# Designing a minibinder for a Pandoraea GAF domain-containing protein

This site on a GAF domain-containing protein from Pandoraea posed a mixed chemical problem: a binder had to cover leucine, valine and alanine side chains while accommodating the charged groups and exposed loop backbone among them.

Target sequence: MNRRQFAFASAVSACTLVTRNGYADETAVAARRRLYHEDFAEALLSKIRQAASTTAAFQAWDAIVNPLLPFIHATALVCSASDASNATADRSPGDVRRVFSTVPTAYPVGGWKHLSGSDWAQHVLIEQKTLIASGQAPLKHFFPDYALLESLGVRTLVNIPIVVCRRTIGAFALLFDATEIDRAALAEVERLAPLMAGVFALGQGDAT

Starting binder, 78 residues: MSFSDFDFGFADSEDDLRRQLKERARLLRERLPGQPEARRQLAEAERAFGDEDAPLDPAAIKLLLEIYEKYPEEAERN

A model of the two together, with the target as the first chain:
Amino acid sequence: MNRRQFAFASAVSACTLVTRNGYADETAVAARRRLYHEDFAEALLSKIRQAASTTAAFQAWDAIVNPLLPFIHATALVCSASDASNATADRSPGDVRRVFSTVPTAYPVGGWKHLSGSDWAQHVLIEQKTLIASGQAPLKHFFPDYALLESLGVRTLVNIPIVVCRRTIGAFALLFDATEIDRAALAEVERLAPLMAGVFALGQGDAT
Amino acid sequence: MSFSDFDFGFADSEDDLRRQLKERARLLRERLPGQPEARRQLAEAERAFGDEDAPLDPAAIKLLLEIYEKYPEEAERN
Repeated sequence: MNRRQFAFASAVSACTLVTRNGYADETAVAARRRLYHEDFAEALLSKIRQAASTTAAFQAWDAIVNPLLPFIHATALVCSASDASNATADRSPGDVRRVFSTVPTAYPVGGWKHLSGSDWAQHVLIEQKTLIASGQAPLKHFFPDYALLESLGVRTLVNIPIVVCRRTIGAFALLFDATEIDRAALAEVERLAPLMAGVFALGQGDAT
Repeated sequence: MSFSDFDFGFADSEDDLRRQLKERARLLRERLPGQPEARRQLAEAERAFGDEDAPLDPAAIKLLLEIYEKYPEEAERN
């Protein structure tokens, strides 16, 4: 039994005052969960439209998502929009740039970095899969900065790729101080993440 | 060179991370002449990061980041 089952029990307890017999119908619980998700999506879309900057939009993402799946830190990176014909000395295909960070002392917003050829890039950028690295061995495998992650108390790191028209345009990083995370809540966060695609596209710094 | 010019999260290797941490500790220490305890702690961290035969100490990294957060204007001085 885990946090998802506890959260389910808490939601059922709240609904018990309404249903009189304390036993929730599975169909009614499922319907409430869909409405809850739609409310978060509408709130996020509203904040994105009103945000004065991409930073403010990422801050709105952070404020909406953290209560759903409590991470201790979050970052976002964008992929280079350049192809091989447009490569420059400081930006080429496969490069990434961090555009949002809740812990800028360790993970600053910064310039383009080359990450091609790594198992991380293969999993997240090429295969377009959510990465869940939990515990020392997976964290060391994917992240050369493991000692920095350990210094921040990170036990699990999740990357969620942002994909548009089969192209990976960026990824979220969510940093957790626990080895076990709520996988049902992560699924909800994964469904919300694509709503940020326009913000990632603006963060690439190229309207053309 | 400003403290924010370093990007630990995109280090290419543990050796690259170690080099960045060592240089960052040195630079921050030089910018805190009125803070003898912080300077002592940073000197210890710099020495620890310089020991290539020792694993990077997460407590030393945490201390560096905490001192940076305590003196952000000095850390960003140009």

All structures and binding outcomes here were computed, not measured. Each candidate was built from, and compared with, the best design so far, called the reference.

In the starting model, the binder's N-terminal loop placed Phe8 on target Ala106 and Leu148, Phe10 on target Leu77, Val96, Arg98, Lys113 and Leu115, and Asp7 in a salt bridge with target Arg98. Binder helices 1 and 3 lay against target Thr105, Ala106 and the stretch from Asp145 to Ser151.

## 1. Lys62 to Arg

The predicted call for Lys62 to Arg was unchanged binding. In helix 3, lysine only grazed target Ser151, whereas arginine hydrogen-bonded to its backbone. Such a bond may gain little when it has to compete with water. Lys62 stayed.

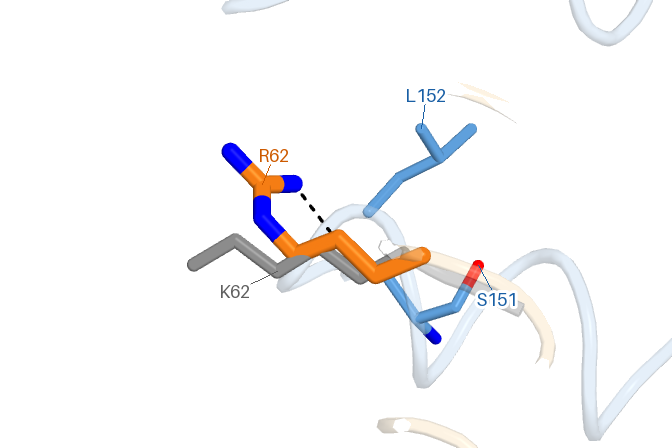
Lys62 to Arg beside target Ser151 and Leu152, with the old side chain gray, the new one orange and target residues blue. Dashes in these pictures mark polar contacts in a single prediction; the discussion ignores those that don't recur across predictions.

## 2. Phe8 to Val

The Phe8 to Val variant looked neither better nor worse than the reference in the model. The smaller loop residue lost target Ala106 but still reached Leu148, suggesting that a modest hydrophobic group sufficed. Phe8 was retained.

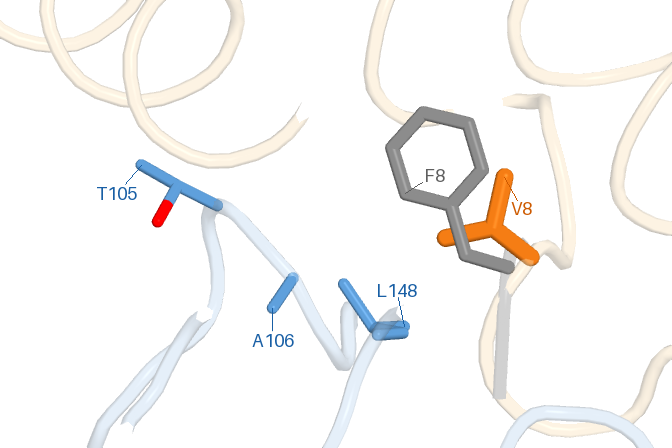
Phe8 to Val with target Thr105, Ala106 and Leu148.

## 3. Glu69 to Leu

After Glu69 to Leu, the binder was predicted to hold on more loosely than the reference. Both side chains rested on target Thr105 from helix 3, so no lost contact explained the drop. A polar group may better suit the surroundings of that threonine. The edit was dropped.

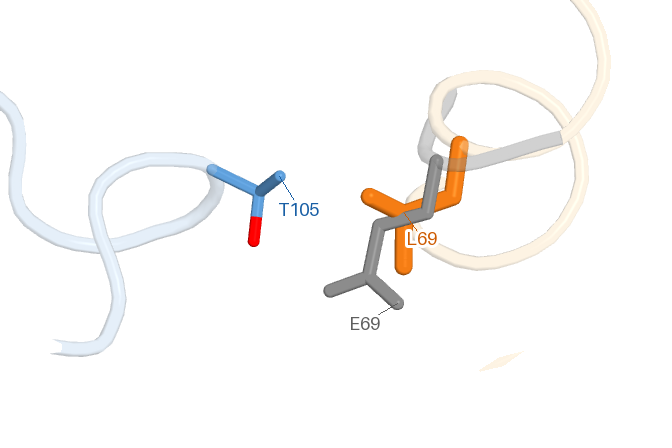
Glu69 to Leu next to target Thr105.

## 4. Asp12 to Leu

Introduced into the binder's loop, Asp12 to Leu conserved the predicted affinity. Either residue merely brushed target Pro144, leaving the added hydrophobic surface little to cover. The reference stood.

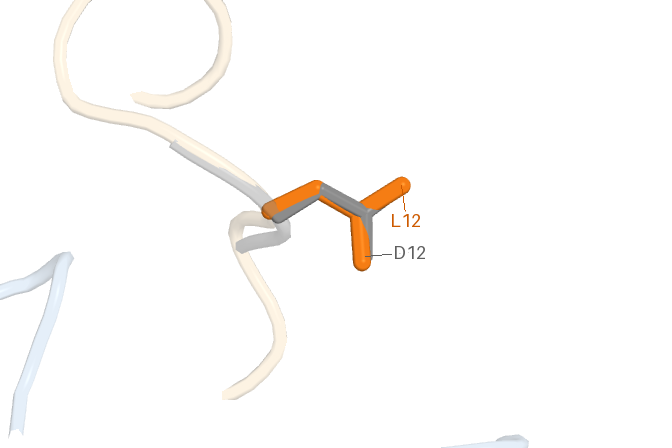
Asp12 to Leu, with no target residue near enough to draw.

## 5. Arg24 to Ile

For Arg24 to Ile, the computed call was flat. Arginine had reached from helix 1 to hydrogen-bond with the backbone of target Thr105, while isoleucine made no lasting contact. The bond appeared dispensable, though Arg24 remained.

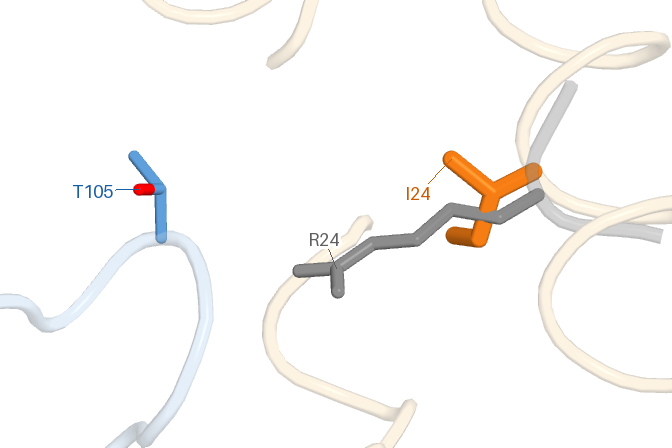
Arg24 to Ile near target Thr105.

## 6. Asp12 to Glu

The Asp12 to Glu variant looked level with the reference in predicted binding. The longer acid still only skimmed target Pro144, and binder Arg24 lost its bond to target Thr105 without evident cost. The edit was not kept.

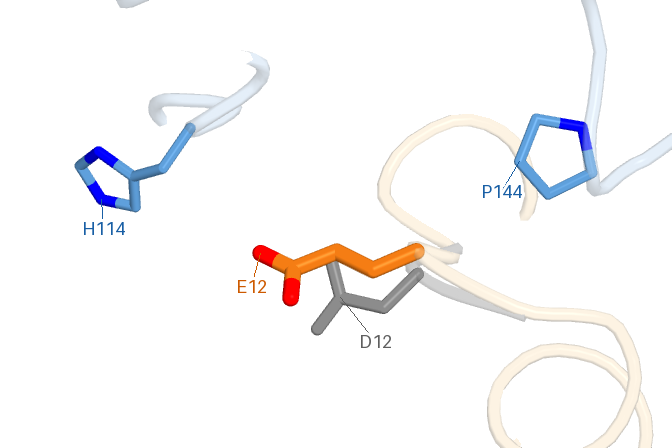
Asp12 to Glu with target His114 and Pro144.

## 7. Asp12 to Lys

After Asp12 to Lys, the modelled binder held on more tightly, and this candidate became the reference. Contacts did not explain it: lysine only brushed target Pro144, binder Phe10 left target Leu77, and Arg24's hydrogen bond disappeared. Since leucine and glutamate had been neutral, the positive charge may have helped, perhaps through longer-range attraction to acids such as target Asp145.

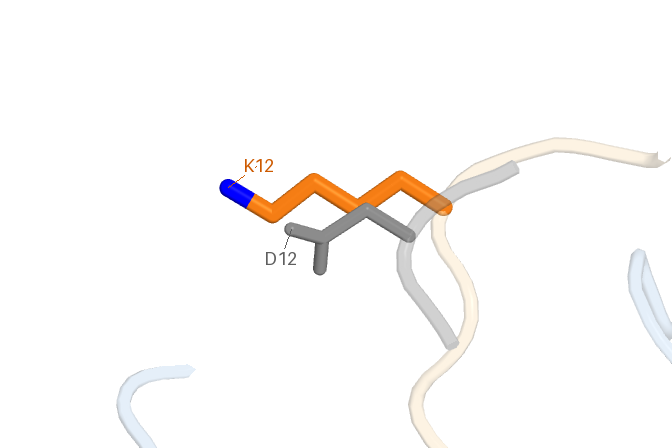
Asp12 to Lys, with no target residue within drawing range.

## 8. Gln20 to Met

Introduced into helix 1, Gln20 to Met improved the predicted affinity and was carried forward. Neither residue touched the target consistently. However, binder Phe8 gained a backbone-to-backbone hydrogen bond with target Ala106, and Arg24 recovered its bond to target Thr105. Methionine may have acted indirectly, settling the helix and loop against each other.

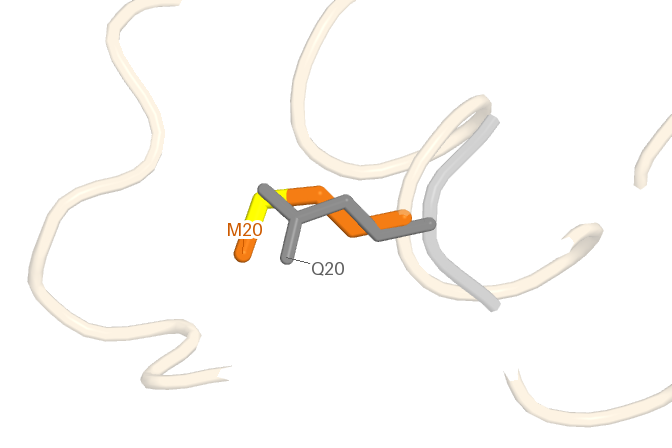
Gln20 to Met, with no target residue close enough to show.

## 9. Phe3 to Leu and Pro72 to Gly

For Phe3 to Leu with Pro72 to Gly, the predicted call was stronger binding, and both edits joined the reference. Loop residue 3 gave up a glancing contact with target Thr105, while position 72 in helix 3 had no stable target contact either way. The contacts offered no explanation, and neither edit could be credited alone.

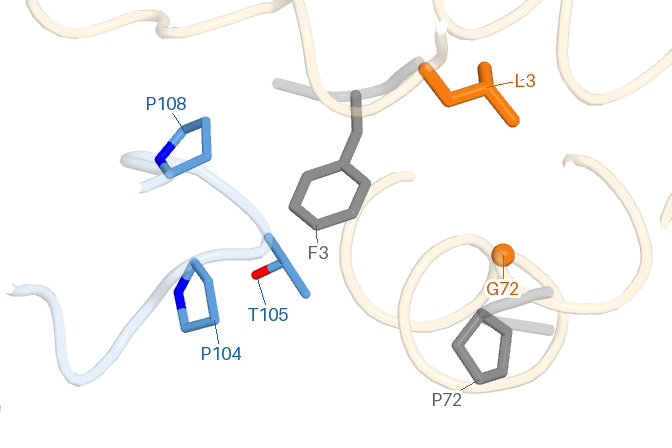
Phe3 to Leu and Pro72 to Gly, with target Pro104, Thr105 and Pro108.

## 10. Leu17 to Asn

The Leu17 to Asn variant looked like a worse binder in the model. Both residues sat against target Asp145 from helix 1. Asparagine is smaller, more polar and less suited to helices, so it may have packed less well or unsettled the helix. Leu17 stayed.

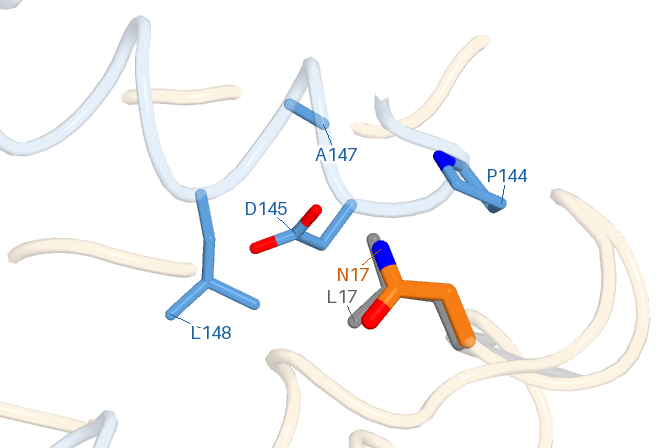
Leu17 to Asn facing target Pro144, Asp145, Ala147 and Leu148.

## 11. Ser13 to Met

After Ser13 to Met, the predicted grip was far looser. Serine had lightly touched target Pro144, but the variant yielded no reliable bound arrangement, so its contacts were unknown. Methionine may have been too bulky, or removed a hydroxyl that stabilized the turn into helix 1. The edit was discarded.

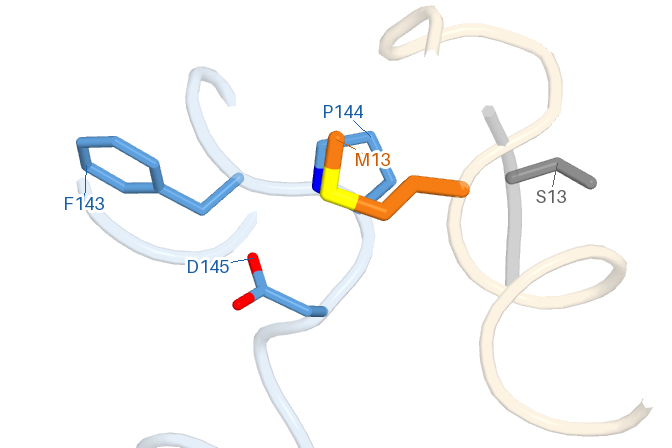
Ser13 to Met, overlaid on the earlier design's pose, with target Phe143, Pro144 and Asp145.

## 12. Glu69 to Gln

Introduced into the binder, Glu69 to Gln left the computed affinity about the same, and Glu69 remained. The amide lay against target Thr105 as the acid had. Together with the leucine result, this suggested that polarity mattered more than charge.

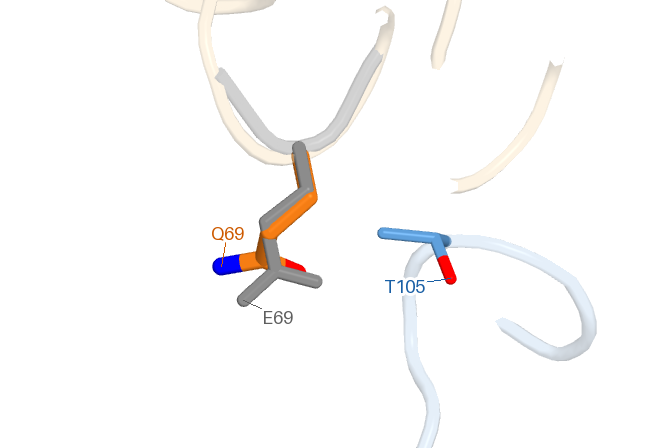
Glu69 to Gln beside target Thr105.

## 13. Ala11 to Gln

The predicted call for Ala11 to Gln was sharply weaker binding. Alanine had grazed target Pro144, and glutamine grazed Lys113 too. Binder Asp7 gained contact with target Lys113, while Phe10 traded target Val96 for Leu77 and Trp120. The larger side chain apparently pushed the loop into a poorer fit despite the new contacts. Ala11 stayed.

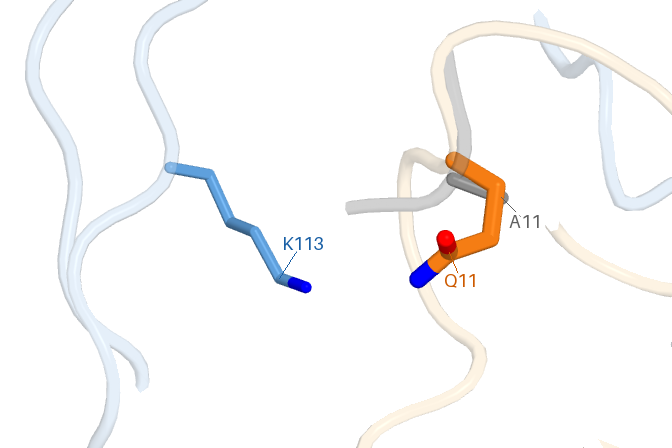
Ala11 to Gln near target Lys113.

## 14. Leu17 to Ile and Tyr68 to Arg

The variant combining Leu17 to Ile and Tyr68 to Arg looked far worse in predicted binding and was set aside. Isoleucine kept target Asp145 and added Leu148, while arginine replaced tyrosine against target Thr105. Branching near the backbone in helix 1, or loss of the flat ring in helix 3, could have been responsible; the pairing left that unresolved.

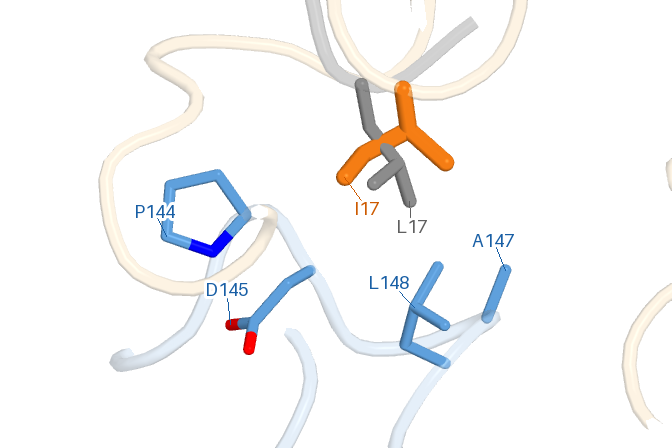
Leu17 to Ile with target Pro144, Asp145, Ala147 and Leu148.

## 15. Gly9 to Asn

After Gly9 to Asn, the binder was expected to hold on much more loosely. Glycine had lightly touched target Arg98, Ala106, Tyr107 and Asp145. Asparagine hydrogen-bonded to Arg98 and pressed against Tyr107, but probably crowded a tight space or strained the loop between Phe8 and Phe10. Gly9 was retained.

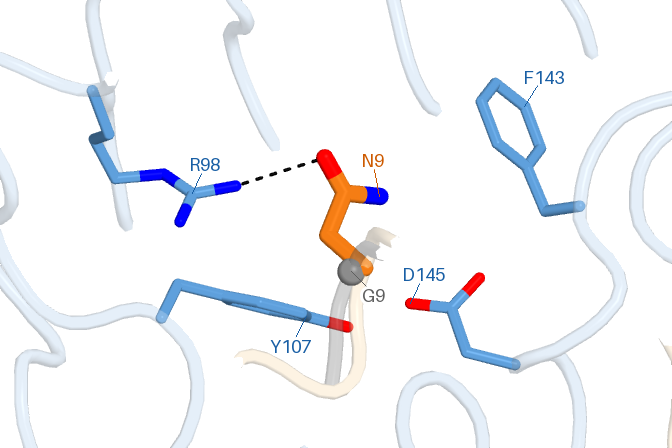
Gly9 to Asn among target Arg98, Tyr107, Phe143 and Asp145.

## 16. Arg24 to Val and Glu69 to Asp

Introduced together, Arg24 to Val and Glu69 to Asp conserved the predicted affinity and were not adopted. Valine lost the hydrogen bond to target Thr105, and the shorter acid only just reached that residue. This fitted the earlier tolerance at position 24 and for polar residues at 69, although offsetting effects remained possible.

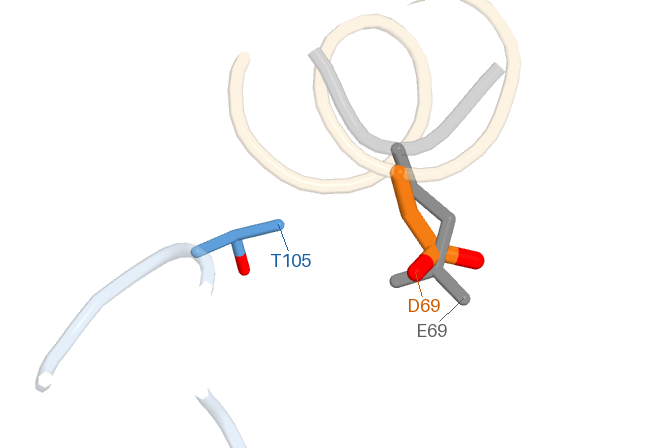
Glu69 to Asp near target Thr105.

## What the predictions favored

The best design was candidate 9, carrying Phe3 to Leu, Asp12 to Lys, Gln20 to Met and Pro72 to Gly. It was predicted to bind far better than the start, with a confidently modelled interface.

Final sequence: MSLSDFDFGFAKSEDDLRRMLKERARLLRERLPGQPEARRQLAEAERAFGDEDAPLDPAAIKLLLEIYEKYGEEAERN

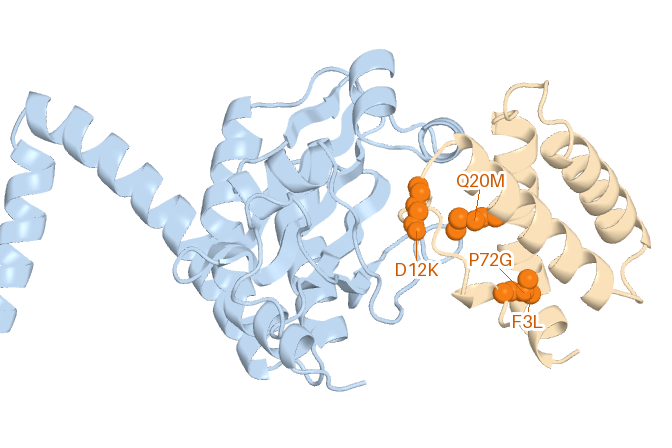
The final complex, with the target pale blue, the binder pale orange and side chains that differ from the start as orange spheres.

The modelled interface rested on the binder's loop and helix 3. Asp7 paired with target Arg98, Phe10 covered target Val96, Lys113 and Leu115, and hydrophobic Leu56, Pro58, Ile61 and Leu65 spread across the target's Ala147 to Ser151 helix and Thr105 to Ala106 loop. None of these binder residues was varied, so their roles were inferred from structure alone.

The predictions favored a hydrophobic side chain at binder position 8, small residues at 9, 11 and 13, leucine at 17 and a polar residue at 69, with Tyr68 safest left in place. Away from the close contacts, they preferred Lys12, Met20 and the Leu3/Gly72 pair, while positions 24 and 62 tolerated the changes tried. Above all, they argued against enlarging Gly9, Ala11 or Ser13, even when doing so offered an extra contact or hydrogen bond.